A nanobody against the ribosome-associated translation inhibitor RaiA

A phenylalanine, its aromatic ring exposed on a beta strand, marked the binding site on RaiA, a protein from the Bacteroidota/Chlorobiota group. Around it lay aliphatic, polar and charged side chains from neighboring strands, a loop and a helix. All structures and binding effects described here were computed, and none was measured in an experiment.

Target sequence, possibly a single domain: MDVQITARHFKARPELVEFAEEAVGRLSNIYDGIVNAKIILEIEAHNEGKIAEIILLVYHDQLFAKESGDDFEKCISTCIDKLERQLQKYKEKHHNVRGAREPNEVVLPDEEEL

Starting nanobody: QVQLQESGGGLVQPGGSLRLSCAASGRTTSTNPMSWFRQAPGKEREFVAVADTSFGDAFYADSVQGRFTVSRDDAKNTVYLQMNSLKPEDTAVYYCAILEEEEYGFYESYWGQGTQVTVSA

The two are predicted to dock like this:
Amino acid sequence: MDVQITARHFKARPELVEFAEEAVGRLSNIYDGIVNAKIILEIEAHNEGKIAEIILLVYHDQLFAKESGDDFEKCISTCIDKLERQLQKYKEKHHNVRGAREPNEVVLPDEEEL
Amino acid sequence: QVQLQESGGGLVQPGGSLRLSCAASGRTTSTNPMSWFRQAPGKEREFVAVADTSFGDAFYADSVQGRFTVSRDDAKNTVYLQMNSLKPEDTAVYYCAILEEEEYGFYESYWGQGTQVTVSA
Repeated sequence: MDVQITARHFKARPELVEFAEEAVGRLSNIYDGIVNAKIILEIEAHNEGKIAEIILLVYHDQLFAKESGDDFEKCISTCIDKLERQLQKYKEKHHNVRGAREPNEVVLPDEEEL
Repeated sequence: QVQLQESGGGLVQPGGSLRLSCAASGRTTSTNPMSWFRQAPGKEREFVAVADTSFGDAFYADSVQGRFTVSRDDAKNTVYLQMNSLKPEDTAVYYCAILEEEEYGFYESYWGQGTQVTVSA
């Protein structure tokens, strides 16, 4: 999994970059189909609120989390929690499709036809 | 209830260019990522590009890096895909997508109807 991080309106300390990369990297333990992760860290101009955005690129879709608050590490951790739940949902959808047309198949409305 | 309208597809020769547009209406949140995916006949849908927030961040699939450029006009809730140096393998239906929050912290992709791009001699 390739991980890219961008800090906007501030210079991220190496410790913060390492925290973000490690946190996102752990998502590969849940689902091995993550191709790329994009991490954007921002400070809002008007209120100096801290924002973390994470986009995961999986084979056929994208997953996204965004969180704001007073602390980047907390925002990142909350994004990871949200992405873990989305990955579990995506993984279940993929298991049903990849399950070789099991007898009790579940067809999702936004899924490709087989 | 977001609605997406793609346009700009067509037939083009190898090496040619096309510009796709996708206008979003119904929800006007300009901070949500807007993206392009494509699906060739008999293949699974694949990522092409995403335009993130208004700060101009863009991410591309390796197969289109350097040839395609995504941009957005937040005032019009529109994303564009400039496709240059087109190849036959770029032939596909191109779908626009936007991420919308359905529950706190849970985003879902909403898809347009698609526009056909055909690259052939």

Residues were numbered sequentially along each chain, without an antibody numbering scheme. Each trial mutated the nanobody and was compared with the reference, the best design up to that point.

The first trial changed Pro33 to Ala in CDR1 and Leu99 to Phe in CDR3. Both original residues rested on the target's central phenylalanine, Phe64, and Leu99 also met its Gln62. The variant was predicted to bind worse. It could not be placed reliably on the target, so the contacts offered no explanation, and the starting design remained the reference.

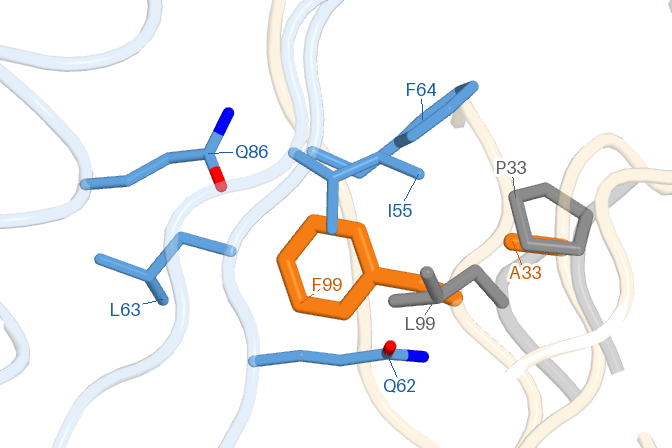
Pro33 to Ala and Leu99 to Phe near target Gln62 and Phe64, with old side chains in gray, new ones in orange and target residues in blue. Each close-up shows one of several predicted models, with close polar atoms joined by dashes; only those that persist from model to model count as bonds in the text.

Next came Phe59 to Leu in CDR2, where the ring had lain against target Lys38. The score was essentially unchanged, and the mutation was not kept. Leucine reached target Leu57 instead, while the nanobody moved and lost its Glu44 hydrogen bond to target His60 and its Glu108 salt bridge to target Lys89. The new hydrophobic contact may have offset those losses.

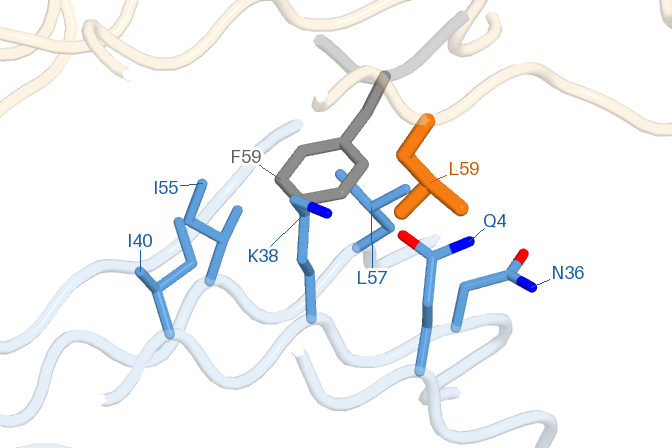
Phe59 to Leu, with target Lys38, Ile40 and Leu57.

The third trial made Pro33 to Ala alone, removing the ring that touched target Phe64. It underperformed badly in silico, again without a dependable binding arrangement. This mutation was therefore enough to do harm by itself. Proline both offers a nonpolar surface and restricts the backbone, and either property could have mattered.

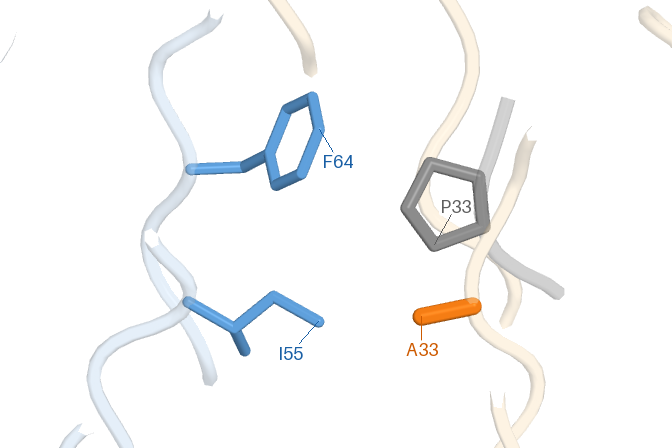
Pro33 to Ala beside target Ile55 and Phe64.

Val50 to Tyr in CDR2 was paired with Ala97 to Asn in CDR3, at positions that only grazed target Gln62. The pair was inferior by the score. The tyrosine hydrogen-bonded to target Glu53 and leaned on Ile55, while the asparagine made little contact. However, the nanobody shifted, losing the backbone hydrogen bond between its Arg45 and target His60 and the contact between its Asp52 and target Ile40. The added bulk may have displaced more than it contributed.

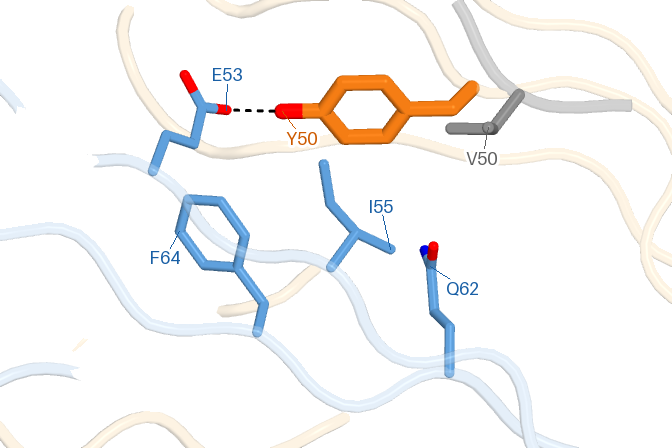
Val50 to Tyr, with target Glu53, Ile55, Gln62 and Phe64.

In the fifth trial, Pro33 to Thr put a small, branched, polar residue in place of the ring on target Phe64. Predicted binding was far worse, and no trustworthy complex emerged. Threonine, like alanine, apparently could not supply proline's shape or rigidity.

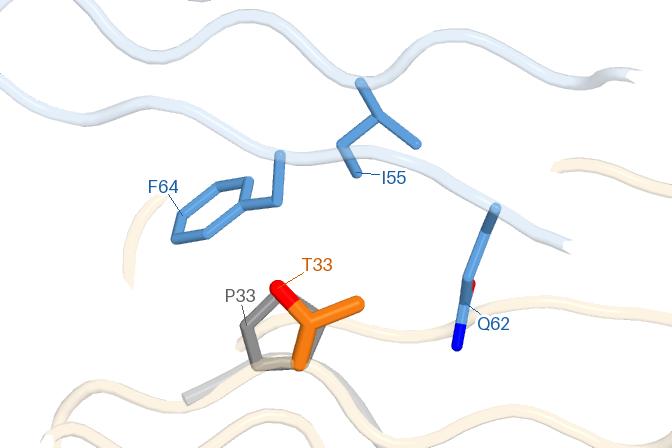
Pro33 to Thr, laid onto the earlier design's pose, near target Ile55, Gln62 and Phe64.

Phe55 to Pro removed a CDR2 ring that lay against target Arg8 and Glu42. The variant performed about as well as the reference in silico and was set aside. Proline made no lasting contact, but the binder's Asp52 gained a salt bridge to target Lys38, and its Phe59 reached target Asn36 and Leu57. Neighboring residues seemed able to compensate for the missing ring.

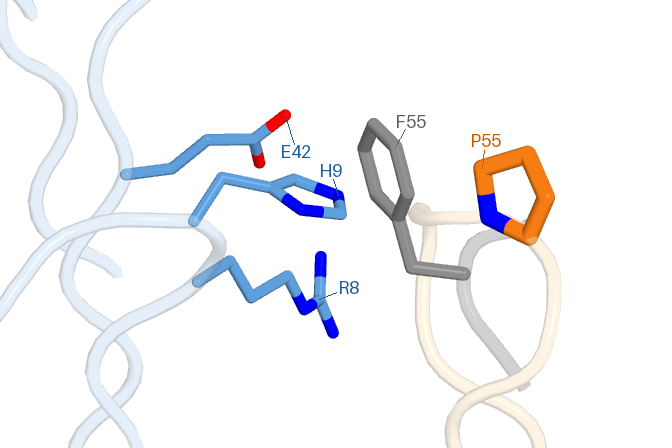
Phe55 to Pro, with target Arg8, His9 and Glu42.

The seventh trial combined Pro33 to Met, at the contact with target Phe64, and Gly105 to Tyr, at a CDR3 position that brushed target Lys82. By the score it was far inferior, and its placement was uncertain. The loss of proline fitted the earlier results, although the tyrosine's share could not be separated.

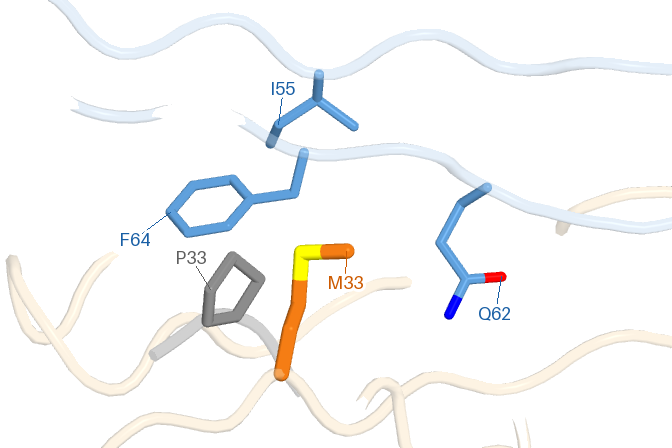
Pro33 to Met near target Ile55, Gln62 and Phe64.

Ser35 to Asn in CDR1 was then tried with Asp52 to Asn in CDR2. The serine had hydrogen-bonded to target Gln62, and the aspartate had touched target Ile40 while sitting close to the like charge of Glu53. This design was predicted to bind worse. Asn35 kept the hydrogen bond and lay against Gln62, but Asn52 only skimmed its surroundings, and the binder's Phe59 traded target Lys38 for Asn36. Removing the charge repulsion was not sufficient in this pairing, perhaps because packing on Ile40 faded too.

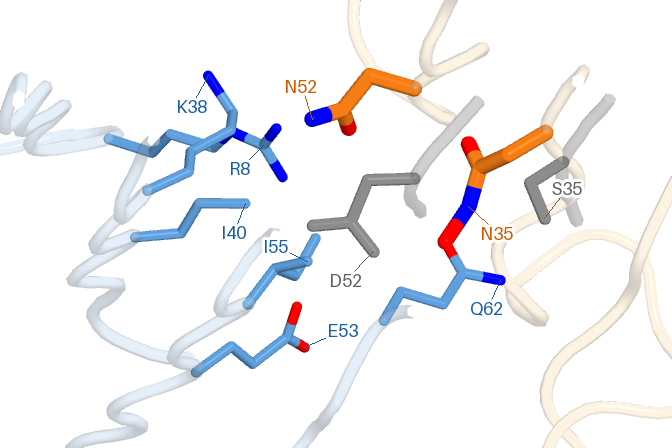
Ser35 to Asn and Asp52 to Asn, with target Ile40, Glu53, Ile55 and Gln62.

Asp57 to Asn neutralized a CDR2 residue that formed a salt bridge with target Arg8. Predicted binding hardly changed, and the reference stood. Asparagine still rested against Arg8, though the binder's Glu108 lost its bridge to target Lys89. Salt bridges exposed to water often contribute little, which may have been the case for both.

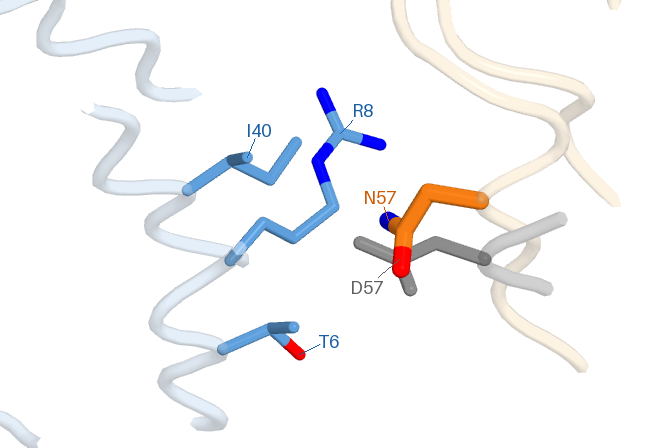
Asp57 to Asn, with target Thr6, Arg8 and Ile40.

The tenth trial joined Asp52 to Met with Phe106 to Leu. The aspartate sat on target Ile40 near Glu53, and the CDR3 phenylalanine lay along Arg85 and Gln86 of the target's helix. The variant outperformed the starting design in silico and became the reference, carrying both mutations forward. In an adjusted orientation, Met52 spanned target Ile40, Ile55 and Phe64, whereas Leu106 only brushed Gln86. A flexible, nonpolar side chain plausibly suited that hydrophobic patch better than an acid near another acid, but neither mutation was tested alone.

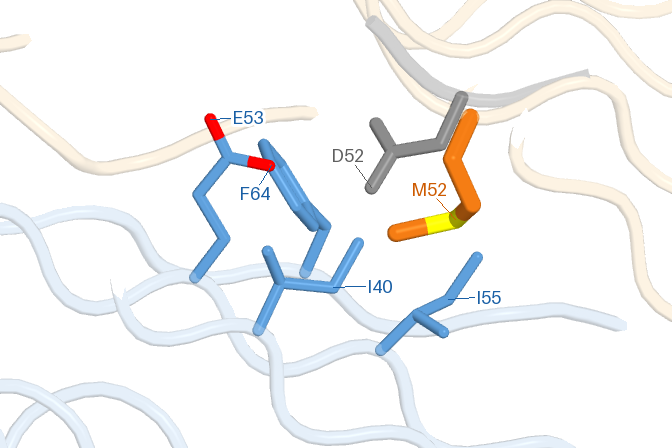
Asp52 to Met, with target Ile40, Glu53, Ile55 and Phe64.

On this background, Phe59 to Leu was combined with Tyr107 to Arg. Phe59 now only grazed target Gln4, while Tyr107 in CDR3 lay against target Phe64. The combination underperformed in silico. Leucine again found target Leu57, but arginine had no steady partner. As the nanobody moved, its Met52 and Thr53 gained contacts, while its Phe37, Phe55 and Ser109 lost theirs with target His60, Glu42 and Asp61, respectively. Since the leucine had been neutral in the starting design, losing the tyrosine was the likelier cause.

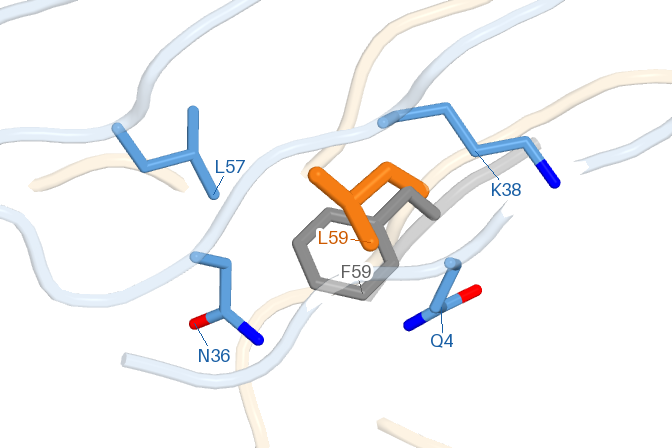
Phe59 to Leu, with target Gln4, Asn36, Lys38 and Leu57.

Pro33 to Gly, the twelfth trial, removed the side chain resting on target Phe64 altogether. The result was inferior by the score. Glycine held no stable contact, and new hydrogen bonds from the binder's Thr53 to target Glu53 and Lys66 did not make up the difference. A looser loop and a less covered Phe64 were both plausible costs.

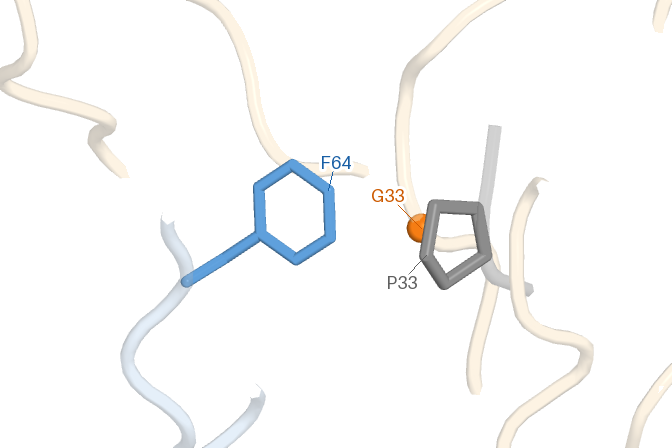
Pro33 to Gly beside target Phe64.

Phe59 to Ile followed, replacing the ring that just reached target Gln4. It was level with the reference by the score and was not retained. Isoleucine settled against target Lys38 and Leu57, the binder's Asp57 gained packing on target Arg8, and its Phe55 left target His9. Position 59 appeared to accept aliphatic and aromatic residues about equally.

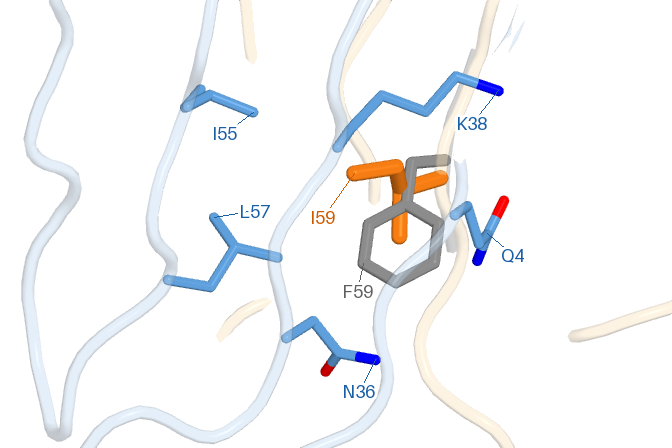
Phe59 to Ile, with target Gln4, Lys38 and Leu57.

The fourteenth trial, Tyr107 to Asp, exchanged the aromatic partner of target Phe64 for a short acid. The model predicted worse binding. Aspartate made only glancing contact with target Lys93, and the nanobody repositioned. Its Pro33 and Leu99 reached target Ile55 and its Glu101 met Phe64, but its Ser109 lost the hydrogen bond to target Asp61. Together with the arginine variant, this suggested that neither charge could replace ring-to-ring packing.

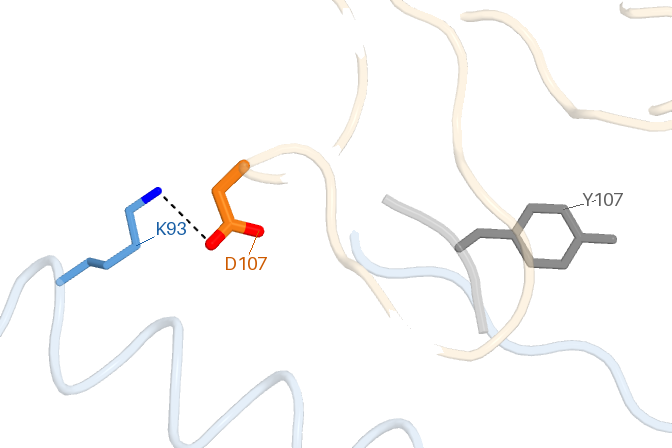
Tyr107 to Asp near target Lys93, with the old binder laid onto the new pose.

Pro33 to Val offered target Phe64 a nonpolar side chain of about proline's size. It underperformed the reference in silico. Valine did keep the Phe64 contact, but the nanobody shifted, its Arg45 lost the backbone hydrogen bond to target His60, and its Asp57 approached the like charge of target Glu42. Hydrophobic contact alone thus seemed insufficient, pointing to proline's particular shape or its hold on the backbone.

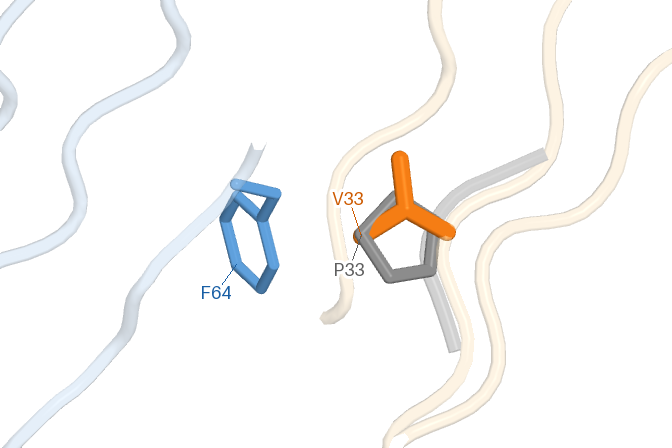
Pro33 to Val beside target Phe64, with the old binder laid onto the new pose.

Ser35 to Arg placed a long, positive side chain where serine had hydrogen-bonded to target Gln62. This variant was predicted to bind far better and became the reference. Arginine kept a hydrogen bond to Gln62 and added a salt bridge to target Asp61. The nanobody resettled, bringing its Phe47 onto Gln62 and taking its Leu99 off Phe64. Arginine probably helped by having both the reach and the charge to engage Asp61, which serine and asparagine lacked.

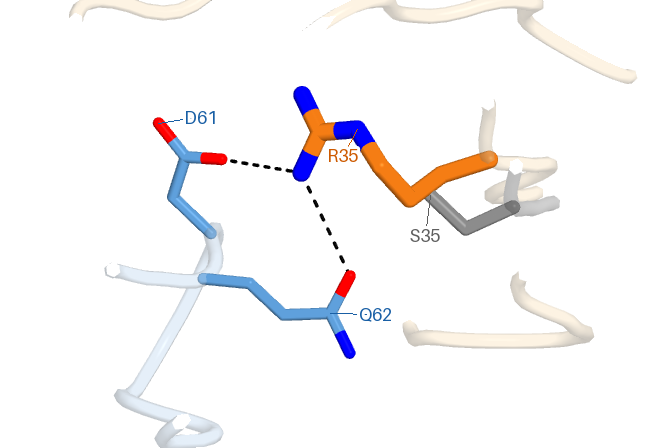
Ser35 to Arg, with target Asp61 and Gln62.

The seventeenth trial paired Thr53 to Val in CDR2 with Ser109 to Asn in CDR3. The threonine had hydrogen-bonded to target Glu53 and touched Phe64, and the serine had hydrogen-bonded to target Asp61. The pair was far inferior by the score and was dropped. Valine scarcely reached target Glu53 and Lys66, and asparagine found no consistent partner. The nanobody moved, gaining some contacts but pulling its Phe37 off target His60 and Gln62. The lost hydroxyl bonds probably mattered, though their separate contributions remained unknown.

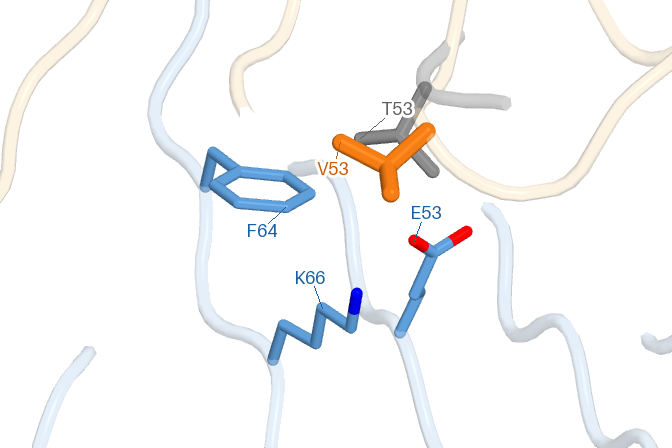
Thr53 to Val, with target Glu53, Phe64 and Lys66.

The best design overall came from the sixteenth trial and carried Ser35 to Arg, Asp52 to Met and Phe106 to Leu. Its interface was modelled with confidence, and it was predicted to bind far better than the starting nanobody.

Final nanobody: QVQLQESGGGLVQPGGSLRLSCAASGRTTSTNPMRWFRQAPGKEREFVAVAMTSFGDAFYADSVQGRFTVSRDDAKNTVYLQMNSLKPEDTAVYYCAILEEEEYGLYESYWGQGTQVTVSA

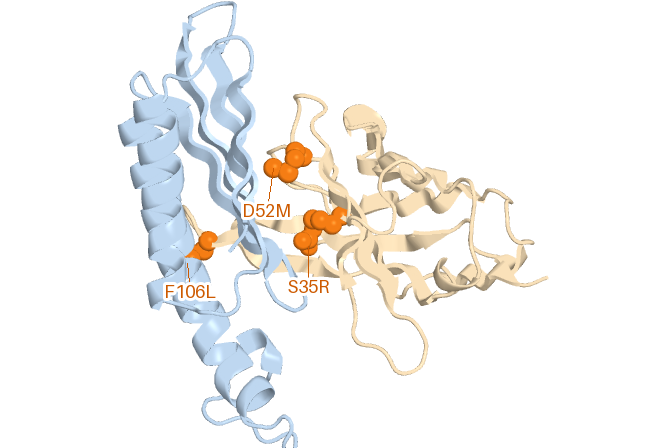
The final complex, with the target in pale blue, the nanobody in pale orange and the side chains that differ from the start as orange spheres.

The predictions favored a binder that surrounded target Phe64 with rings and nonpolar side chains: proline at 33, tyrosine at 107 and methionine at 52, which also covered target Ile40 and Ile55. At target Asp61 and Gln62, they favored a long, positive hydrogen-bond donor, Arg35, the clearest gain from a single mutation. Small hydroxyl residues at binder positions 53 and 109, facing target Glu53 and Asp61, appeared worth preserving. The framework residues Phe37, Glu44, Arg45 and Phe47 held the target stretch from Leu57 to Gln62, and CDR3 reached the helix, although their requirements were largely untested. Binder positions 55, 57 and 59 tolerated the substitutions tried alone there. The predictions argued against replacing Pro33, putting a charge at 107, enlarging 50 and 97 together, or giving up both hydroxyls at 53 and 109.